Changes to a minibinder against a bacterial Bro-N domain protein

The binder covered a largely nonpolar surface of a bacterial Bro-N domain-containing protein, formed by helices, adjoining loops and a little strand, with charged residues around its edge. The binder, 79 residues long, met it with two helices and their connecting loop.

Target sequence: MNALKIFNHATFGNVRAVDRGGQPWFVAKDVCDCLDIRTNDAANSLDEDEKGYESIVSLGGAQQTLIISEPGLYSLILRSRKPDAKAFKRWLVHEVPRPEAGSAGPTAGRRCRSPCLQELDG

Starting binder: SKSERLRQQLMEYVFQFLSLFRQLRKAKKEMKKSGSRSARAIKKIEALIREIEKAFKEIAKLMKKLRKAEEEERRRKNQ

Structure prediction before any mutation:
């Protein structure tokens, strides 16, 4: 697979990339969405030469968008929290309670959380 | 060049890793939203986790090889 031909706004699977100085740079939002991390947190973890801004054309027009270098991308991946089967089983028990297992009443004092992002109804 | 080939291989695994990670995140979100813990959904997530582990190991190996190759090529350019 040749993923290195990048001129403007290329797409590599789920991650957009641009050519900057003959090198591929990747849209940080696309990487962060995959890794489930905040773009701001990713930017704060990267050196200045590993991040930058580029005008990226989208449906809303050209927007200044955070991009990350190839070394920056590798750094984010190597530092990412890797999933494992045991952690998943624990997550399953705590985050996906059985419906009949008795939903607890509302949690007192809890602030409004992020709403579910989508309602799946076909 | 040696470093160019390593970069191409590395990028292939990087995009595979990101795609798998996104699929895992989506599958977990759907399971949490629906409240369904079907055996099929669990098996899919576990398979995604194994694929991610494989891809990550390859990325780590290739990163080390790439760093070495780039250092060697940089030294040769200075001659």
């Amino acid at each position: 697979m040749n993923a290195l031909k990048i001129f403007n706004h290329a797409t590599f699977g789920n991650v957009r990339a641009v050519d900057r100085g003959g090198q591929p740079w990747f849209v940080a939002k696309d990487v962060c969405d995959c890794l489930d991390i905040r773009t701001n947190d990713a930017a704060n973890s990267l050196d200045e030469d590993e991040k930058g801004y580029e005008s990226i054309v989208s449906l809303g027009g050209a927007q200044q968008t955070l991009i990350i270098s190839e070394p920056g991308l590798y750094s984010l991946i190597l530092r990412s929290r890797k999933p494992d089967a045991k952690a998943f089983k624990r997550w399953l028990v705590h985050e996906v309670p059985r419906p009949e297992a008795g939903s607890a009443g509302p949690t007192a004092g809890r602030r409004c959380r992020s709403p579910c992002l989508q309602e799946l109804d076909g | 060049s040696k470093s160019e080939r390593l970069r191409q291989q590395l990028m292939e695994y990087v995009f595979q890793f990101l795609s798998l990670f996104r699929q895992l995140r989506k599958a977990k979100k759907e399971m949490k939203k629906s409240g369904s813990r079907s055996a099929r959904a669990i098996k899919k997530i576990e398979a995604l986790i194994r694929e991610i582990e494989k891809a990550f190991k390859e990325i780590a190996k290739l990163m080390k090889k790439l760093r070495k190759a780039e250092e060697e090529e940089r030294r040769r350019k200075n001659q």

All structures and binding outcomes were computed rather than measured. Each trial changed the binder and was compared with the baseline, the best design up to that point.

Trial 1. Leu10→Met, in the first helix, was predicted to be tolerated. Both side chains rested against the target's Tyr74, so the flexible methionine apparently did the same nonpolar job as leucine. The starting design remained the baseline.

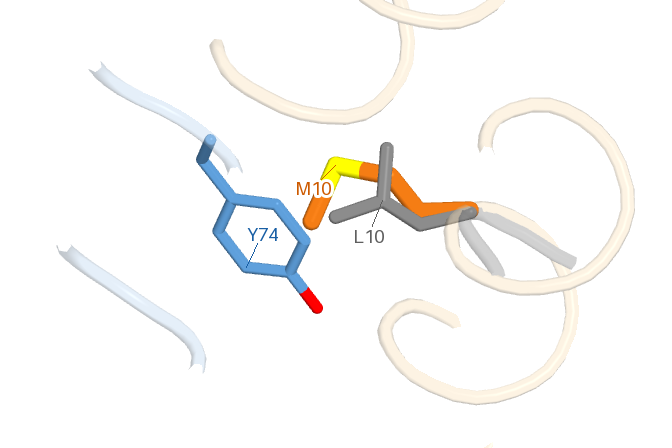
Leu10→Met beside target Tyr74, with the old side chain gray, the new one orange and target residues blue. The close-ups each come from a single predicted structure, whose polar contacts are dashed; a bond that most other predictions lack is treated as absent in the text.

Trial 2. With Val14→Tyr + Glu46→Asp, predicted binding was far weaker. No reliable pose emerged, and both changes were dropped. Val14 had nestled against the target's Leu73, Tyr74 and Ile77, while Glu46, in the second helix, had touched target Phe88 and formed a salt bridge with Lys89. Tyrosine may have been too bulky or aspartate too short.

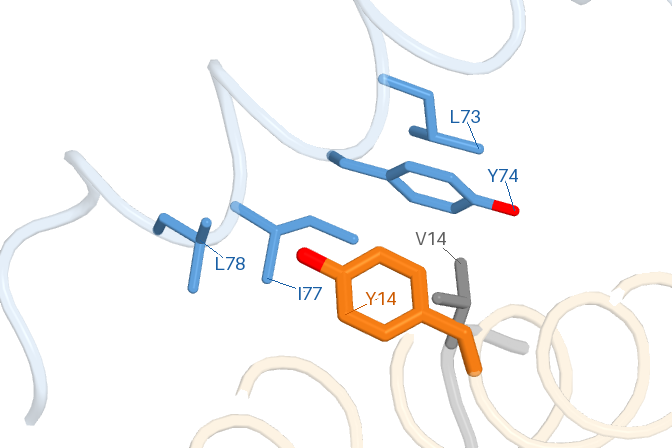
Val14→Tyr laid onto the earlier design's pose, with target Leu73, Tyr74, Ile77 and Leu78.

Trial 3. Val14→Ile + Phe15→Met was predicted to bind better and became the baseline. Ile14 kept valine's partners, and Met15 took over the ring's contacts with target Phe12, Val15 and Phe26. Elsewhere, binder Met11 lost target Tyr74 and binder Phe17 lost target Leu35. The contacts did not explain the gain, and this trial alone could not assign it to either change.

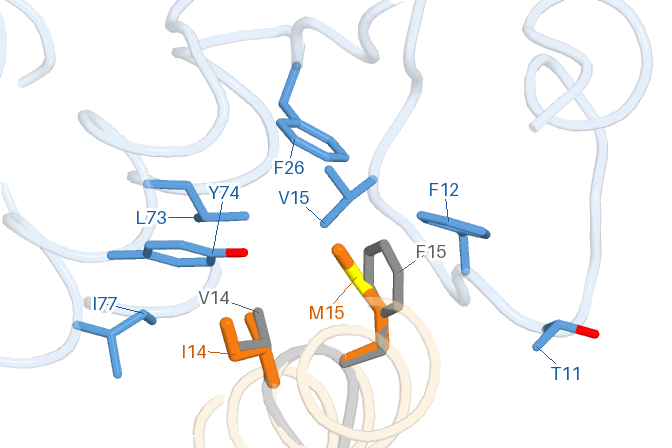
Val14→Ile + Phe15→Met among target Phe12, Val15, Phe26, Leu73, Tyr74 and Ile77.

Trial 4. Ile49→Val + Phe56→Tyr, both in the second helix, was inferior by the score and was not kept. The shorter Val49 retained target Pro83 and Asp84 but no longer reached Phe88. Tyr56 hydrogen-bonded to target Lys82 and the Leu78 backbone but left Ile77, and binder Arg7 lost its salt bridge to target Glu70. The new hydrogen bonds seemingly did not repay these losses.

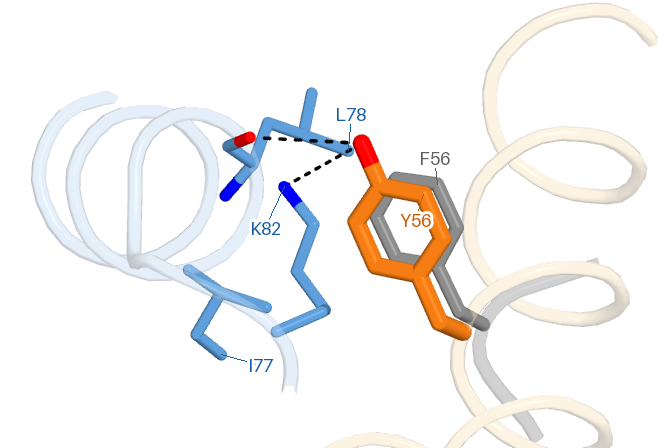
Phe56→Tyr near target Ile77, Leu78 and Lys82.

Trial 5. Met15→Glu + Arg37→Ile was predicted to be severely damaging. The pair gave no dependable pose and was discarded. Glutamate brought a charge to a position facing the target's nonpolar Phe12, Val15 and Phe26. In the loop, isoleucine lacked the side-chain donors of Arg37, which had hydrogen-bonded to the target backbone at Leu92 and Val96. Either could have been responsible.

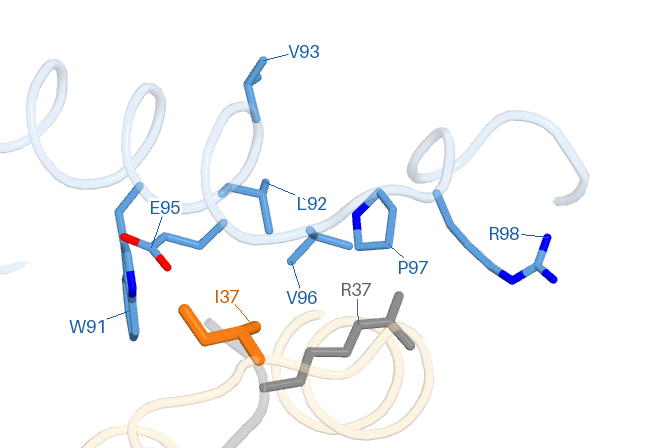
Arg37→Ile near target Leu92, Val96 and Arg98.

Trial 6. Leu10→Phe + Glu53→Tyr was predicted to bind much worse, leaving the baseline in place. Leu10 had lain against target Tyr74, and Glu53, in the second helix, had only grazed target Pro83 and Asp84. One or both new rings may have crowded the interface, though the pose was too uncertain to tell.

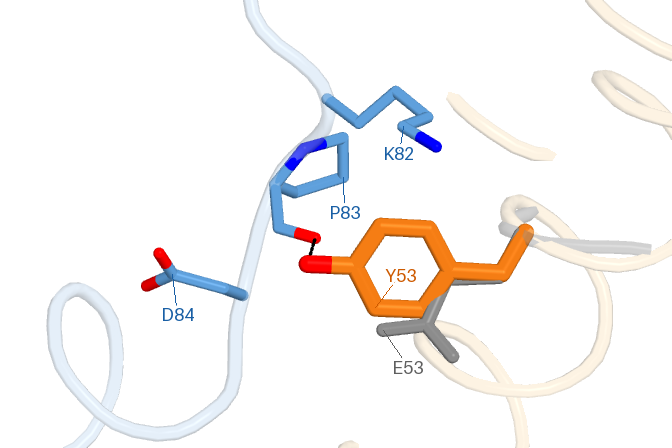
Glu53→Tyr near target Lys82, Pro83 and Asp84.

Trial 7. Met15→Phe, a reversion, was predicted to impair binding, so methionine stayed. The ring kept target Val15 and Phe26 but touched Phe7 in place of Phe12. Binder Met11 regained target Tyr74, while binder Arg22 lost target Cys34. This isolated a benefit of Met15, perhaps because a flexible chain fits among the target's rings more easily than another rigid ring.

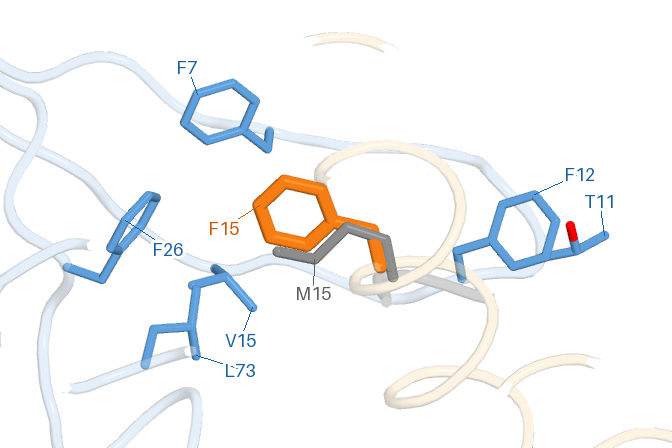
Met15→Phe among target Phe7, Phe12, Val15 and Phe26.

Trial 8. Ile14→Lys made predicted binding far weaker and was dropped. Isoleucine had sat against target Leu73, Tyr74 and Ile77, whereas the lysine variant could not be placed with confidence. A long, charged side chain probably suited this nonpolar patch poorly, since burying a charge costs its contact with water.

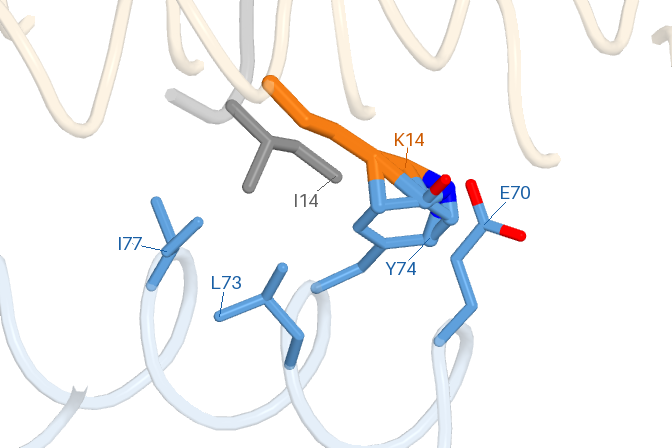
Ile14→Lys near target Glu70, Leu73, Tyr74 and Ile77.

Trial 9. Arg22→His + Phe56→Val was greatly inferior by the score and was set aside. His22, in the first helix, touched target Phe12 instead of Cys34. The small Val56 kept only target Lys82, giving up Ile77 and Leu78. Binder Met11, Met15 and Leu18 also lost nonpolar partners, although Phe17 regained target Leu35. Together the changes appeared to loosen packing along both helices.

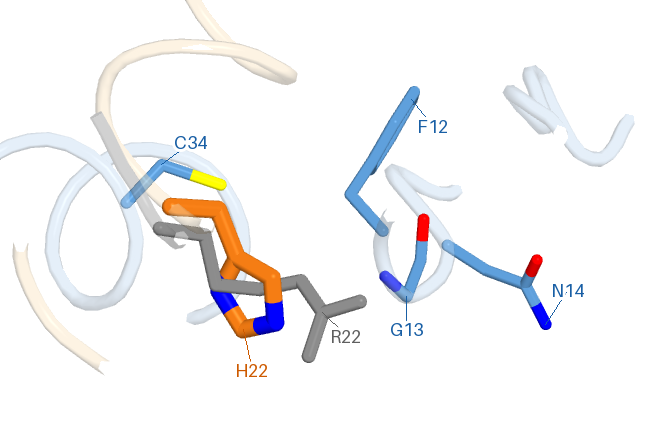
Arg22→His near target Phe12, Asn14 and Cys34.

Trial 10. Arg7→Ser + Phe56→Tyr was predicted to bind worse and was not adopted. Arg7, early in the first helix, had made a hydrogen bond to target Gln23 and a salt bridge to Glu70; serine offered only a hydrogen bond to Glu70. Tyr56 again bonded to the target's Leu78 backbone and left Ile77. As in trial 4, the salt bridge and the Ile77 contact vanished together, so their effects could not be separated.

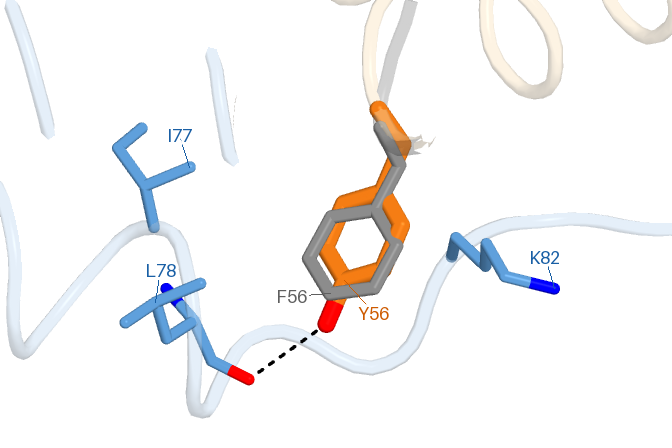
Phe56→Tyr beside target Ile77, Leu78 and Lys82.

Trial 11. Met31→Ile + Glu46→Met left predicted binding essentially unchanged, and the baseline stood. Ile31, late in the first helix, touched target Val96 as methionine had. Met46 kept target Phe88 and added Ala85. Glu46 had no salt bridge in this baseline, which may explain why its charge seemed dispensable.

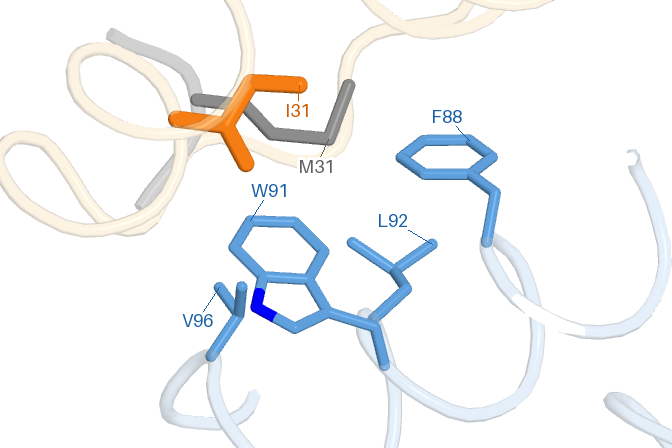
Met31→Ile near target Phe88, Trp91, Leu92 and Val96.

Trial 12. Arg7→Gln + Phe21→Tyr was predicted to be damaging and was not carried forward. Neutral Gln7 merely brushed target Glu70, losing the salt bridge and the bond to Gln23. Tyr21, midway along the first helix, kept target Leu35 and Pro83 and added a hydrogen bond to the Arg81 backbone. The lost charge pair was a plausible cause, though the added hydroxyl could also have carried a cost.

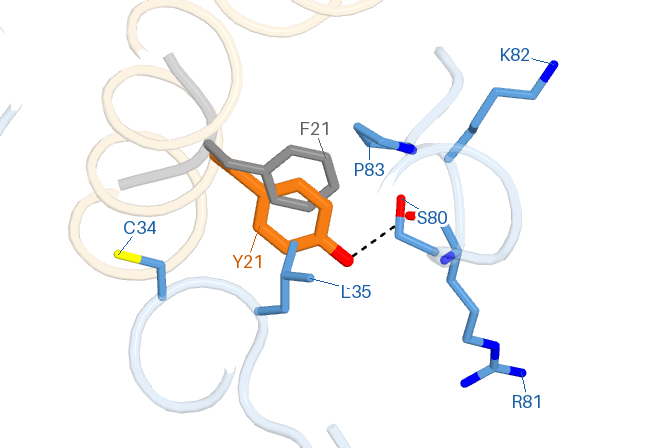
Phe21→Tyr near target Leu35, Arg81 and Pro83.

Trial 13. Ile14→Ala was predicted to improve binding and became the baseline. Alanine touched only target Tyr74, giving up Leu73 and Ile77, but binder Met11 regained Tyr74 and binder Phe17 regained target Leu35. The smaller, helix-favoring residue may have let its neighbors settle more closely.

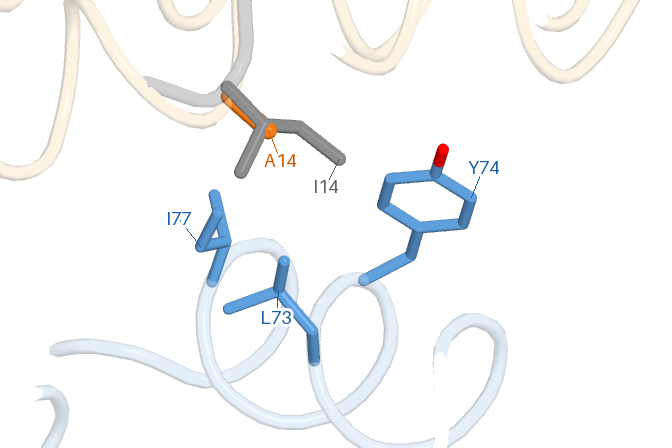
Ile14→Ala beside target Leu73, Tyr74 and Ile77.

Trial 14. Met31→Leu was predicted to be neutral, so Met31 was retained. Leucine touched target Phe88 instead of Val96, and binder Arg37 lost its hydrogen bond to the target's Leu92 backbone. This position seemed to accept several medium-sized nonpolar side chains.

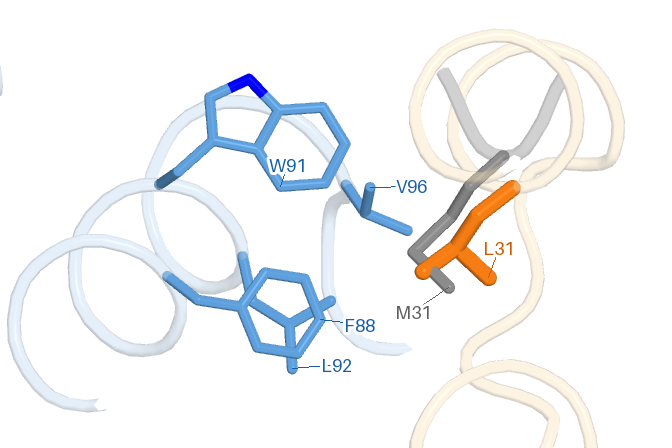
Met31→Leu among target Phe88, Trp91, Leu92 and Val96.

Trial 15. For Ile49→Phe, predicted binding was weaker, and isoleucine stayed. The ring kept target Pro83, Asp84 and Phe88 and added Ala85, while binder Ile59 gained target Leu78. However, binder Glu46 lost target Phe88 and binder Met11 lost target Phe12. The extra bulk may have disturbed the fit elsewhere.

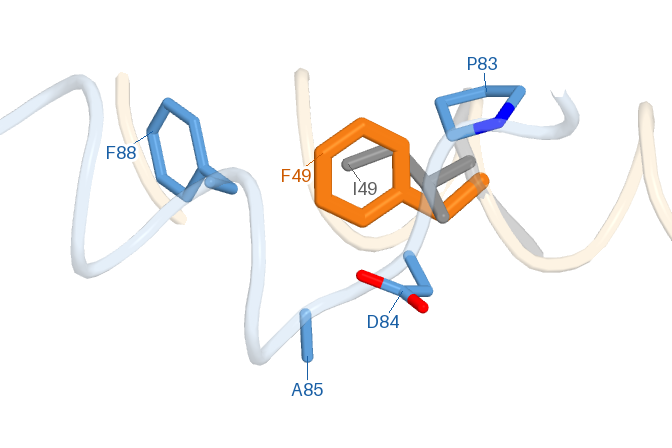
Ile49→Phe against target Pro83, Asp84, Ala85 and Phe88.

Trial 16. Phe21→Met + Met63→Leu was superior by the score and became the baseline. Met21 kept target Leu35 and Pro83, and Leu63, in the second helix, kept target Tyr74 and Leu78. Binder Met11 lost target Tyr74. A subtler improvement in fit was possible, but the contacts showed no clear cause, and neither change was tested alone.

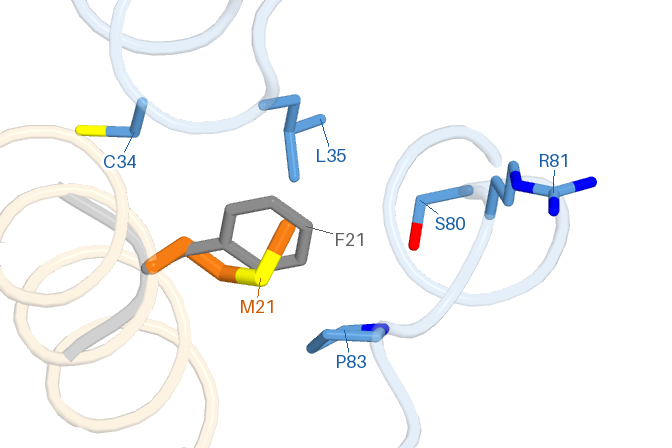
Phe21→Met near target Cys34, Leu35 and Pro83.

Trial 17. Leu10→Val was predicted to be tolerated, without displacing the baseline. Valine still reached target Tyr74, and binder Met11 recovered that partner too. As in trial 1, a modest nonpolar side chain appeared sufficient here.

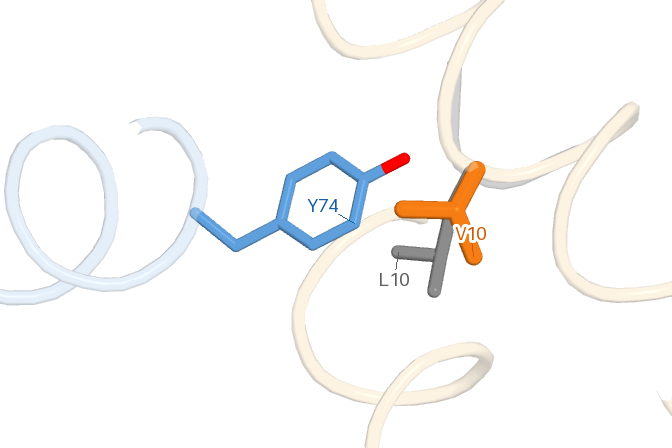
Leu10→Val beside target Tyr74.

Trial 18. Ala14→Ile + Arg37→His was predicted to bind about equally well and was not kept. Ile14 recovered target Leu73 and Ile77. His37 still lay against target Leu92 and Val96 but hydrogen-bonded only to the Val96 backbone, where arginine had bonded to both. Binder Lys32 and Leu66 gained contacts, while Met11 and Phe17 lost some. Given trial 13, histidine may have offset a cost of isoleucine, or the changes from trial 16 may have made isoleucine easier to accommodate.

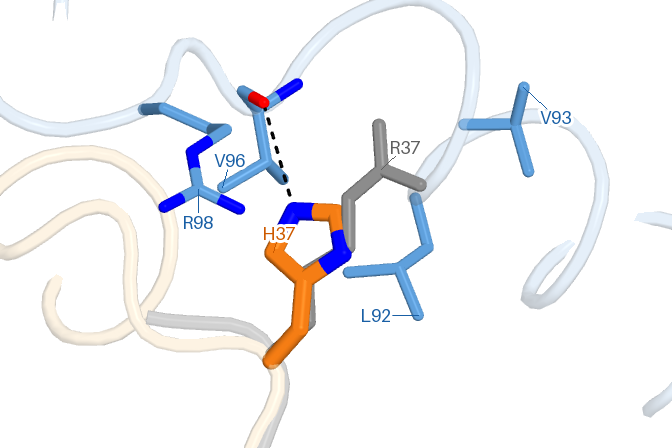
Arg37→His near target Leu92, Val96 and Arg98.

The best design overall came from trial 16 and differed from the start by Val14→Ala + Phe15→Met + Phe21→Met + Met63→Leu. It was predicted to bind far better than the starting binder, with a confidently modelled interface.

Final binder: SKSERLRQQLMEYAMQFLSLMRQLRKAKKEMKKSGSRSARAIKKIEALIREIEKAFKEIAKLLKKLRKAEEEERRRKNQ

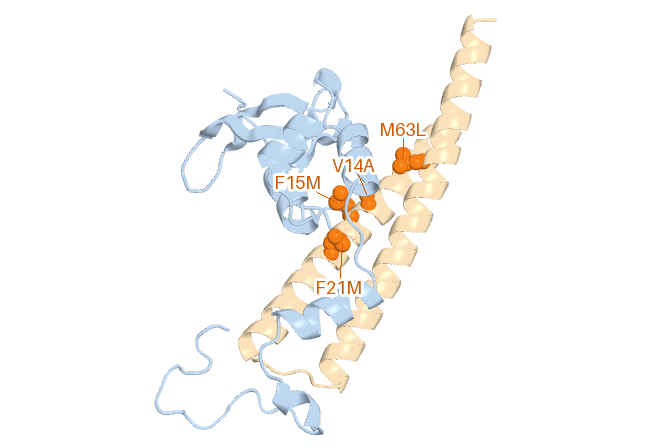
The whole final complex, with the target pale blue, the binder pale orange and side chains that differ from the start as orange spheres.

Against this target, the predictions favored a well-fitted nonpolar face over added bulk. On the binder's first helix, that meant a small residue at 14 facing target Tyr74, methionine at 15 among target Phe12, Val15 and Phe26, and a modest aliphatic residue at 10. On the second helix, they favored keeping Ile49 against target Pro83 and Phe88, and Phe56 against target Ile77 and Leu78. Met21 and Leu63 were favored as a pair. At the edges, the modelled interface was supported by binder Arg7 paired with target Glu70 and a hydrogen-bond donor at 37 facing the target's Val96 backbone, while positions 31 and 46 allowed some variety.

The clearest things to avoid, by these predictions, were lysine at 14 and phenylalanine at 15 or 49. Paired changes also cast suspicion on tyrosine at 14, a charge at 15, removal of Arg7, and replacement of Phe56 by a smaller or more polar side chain.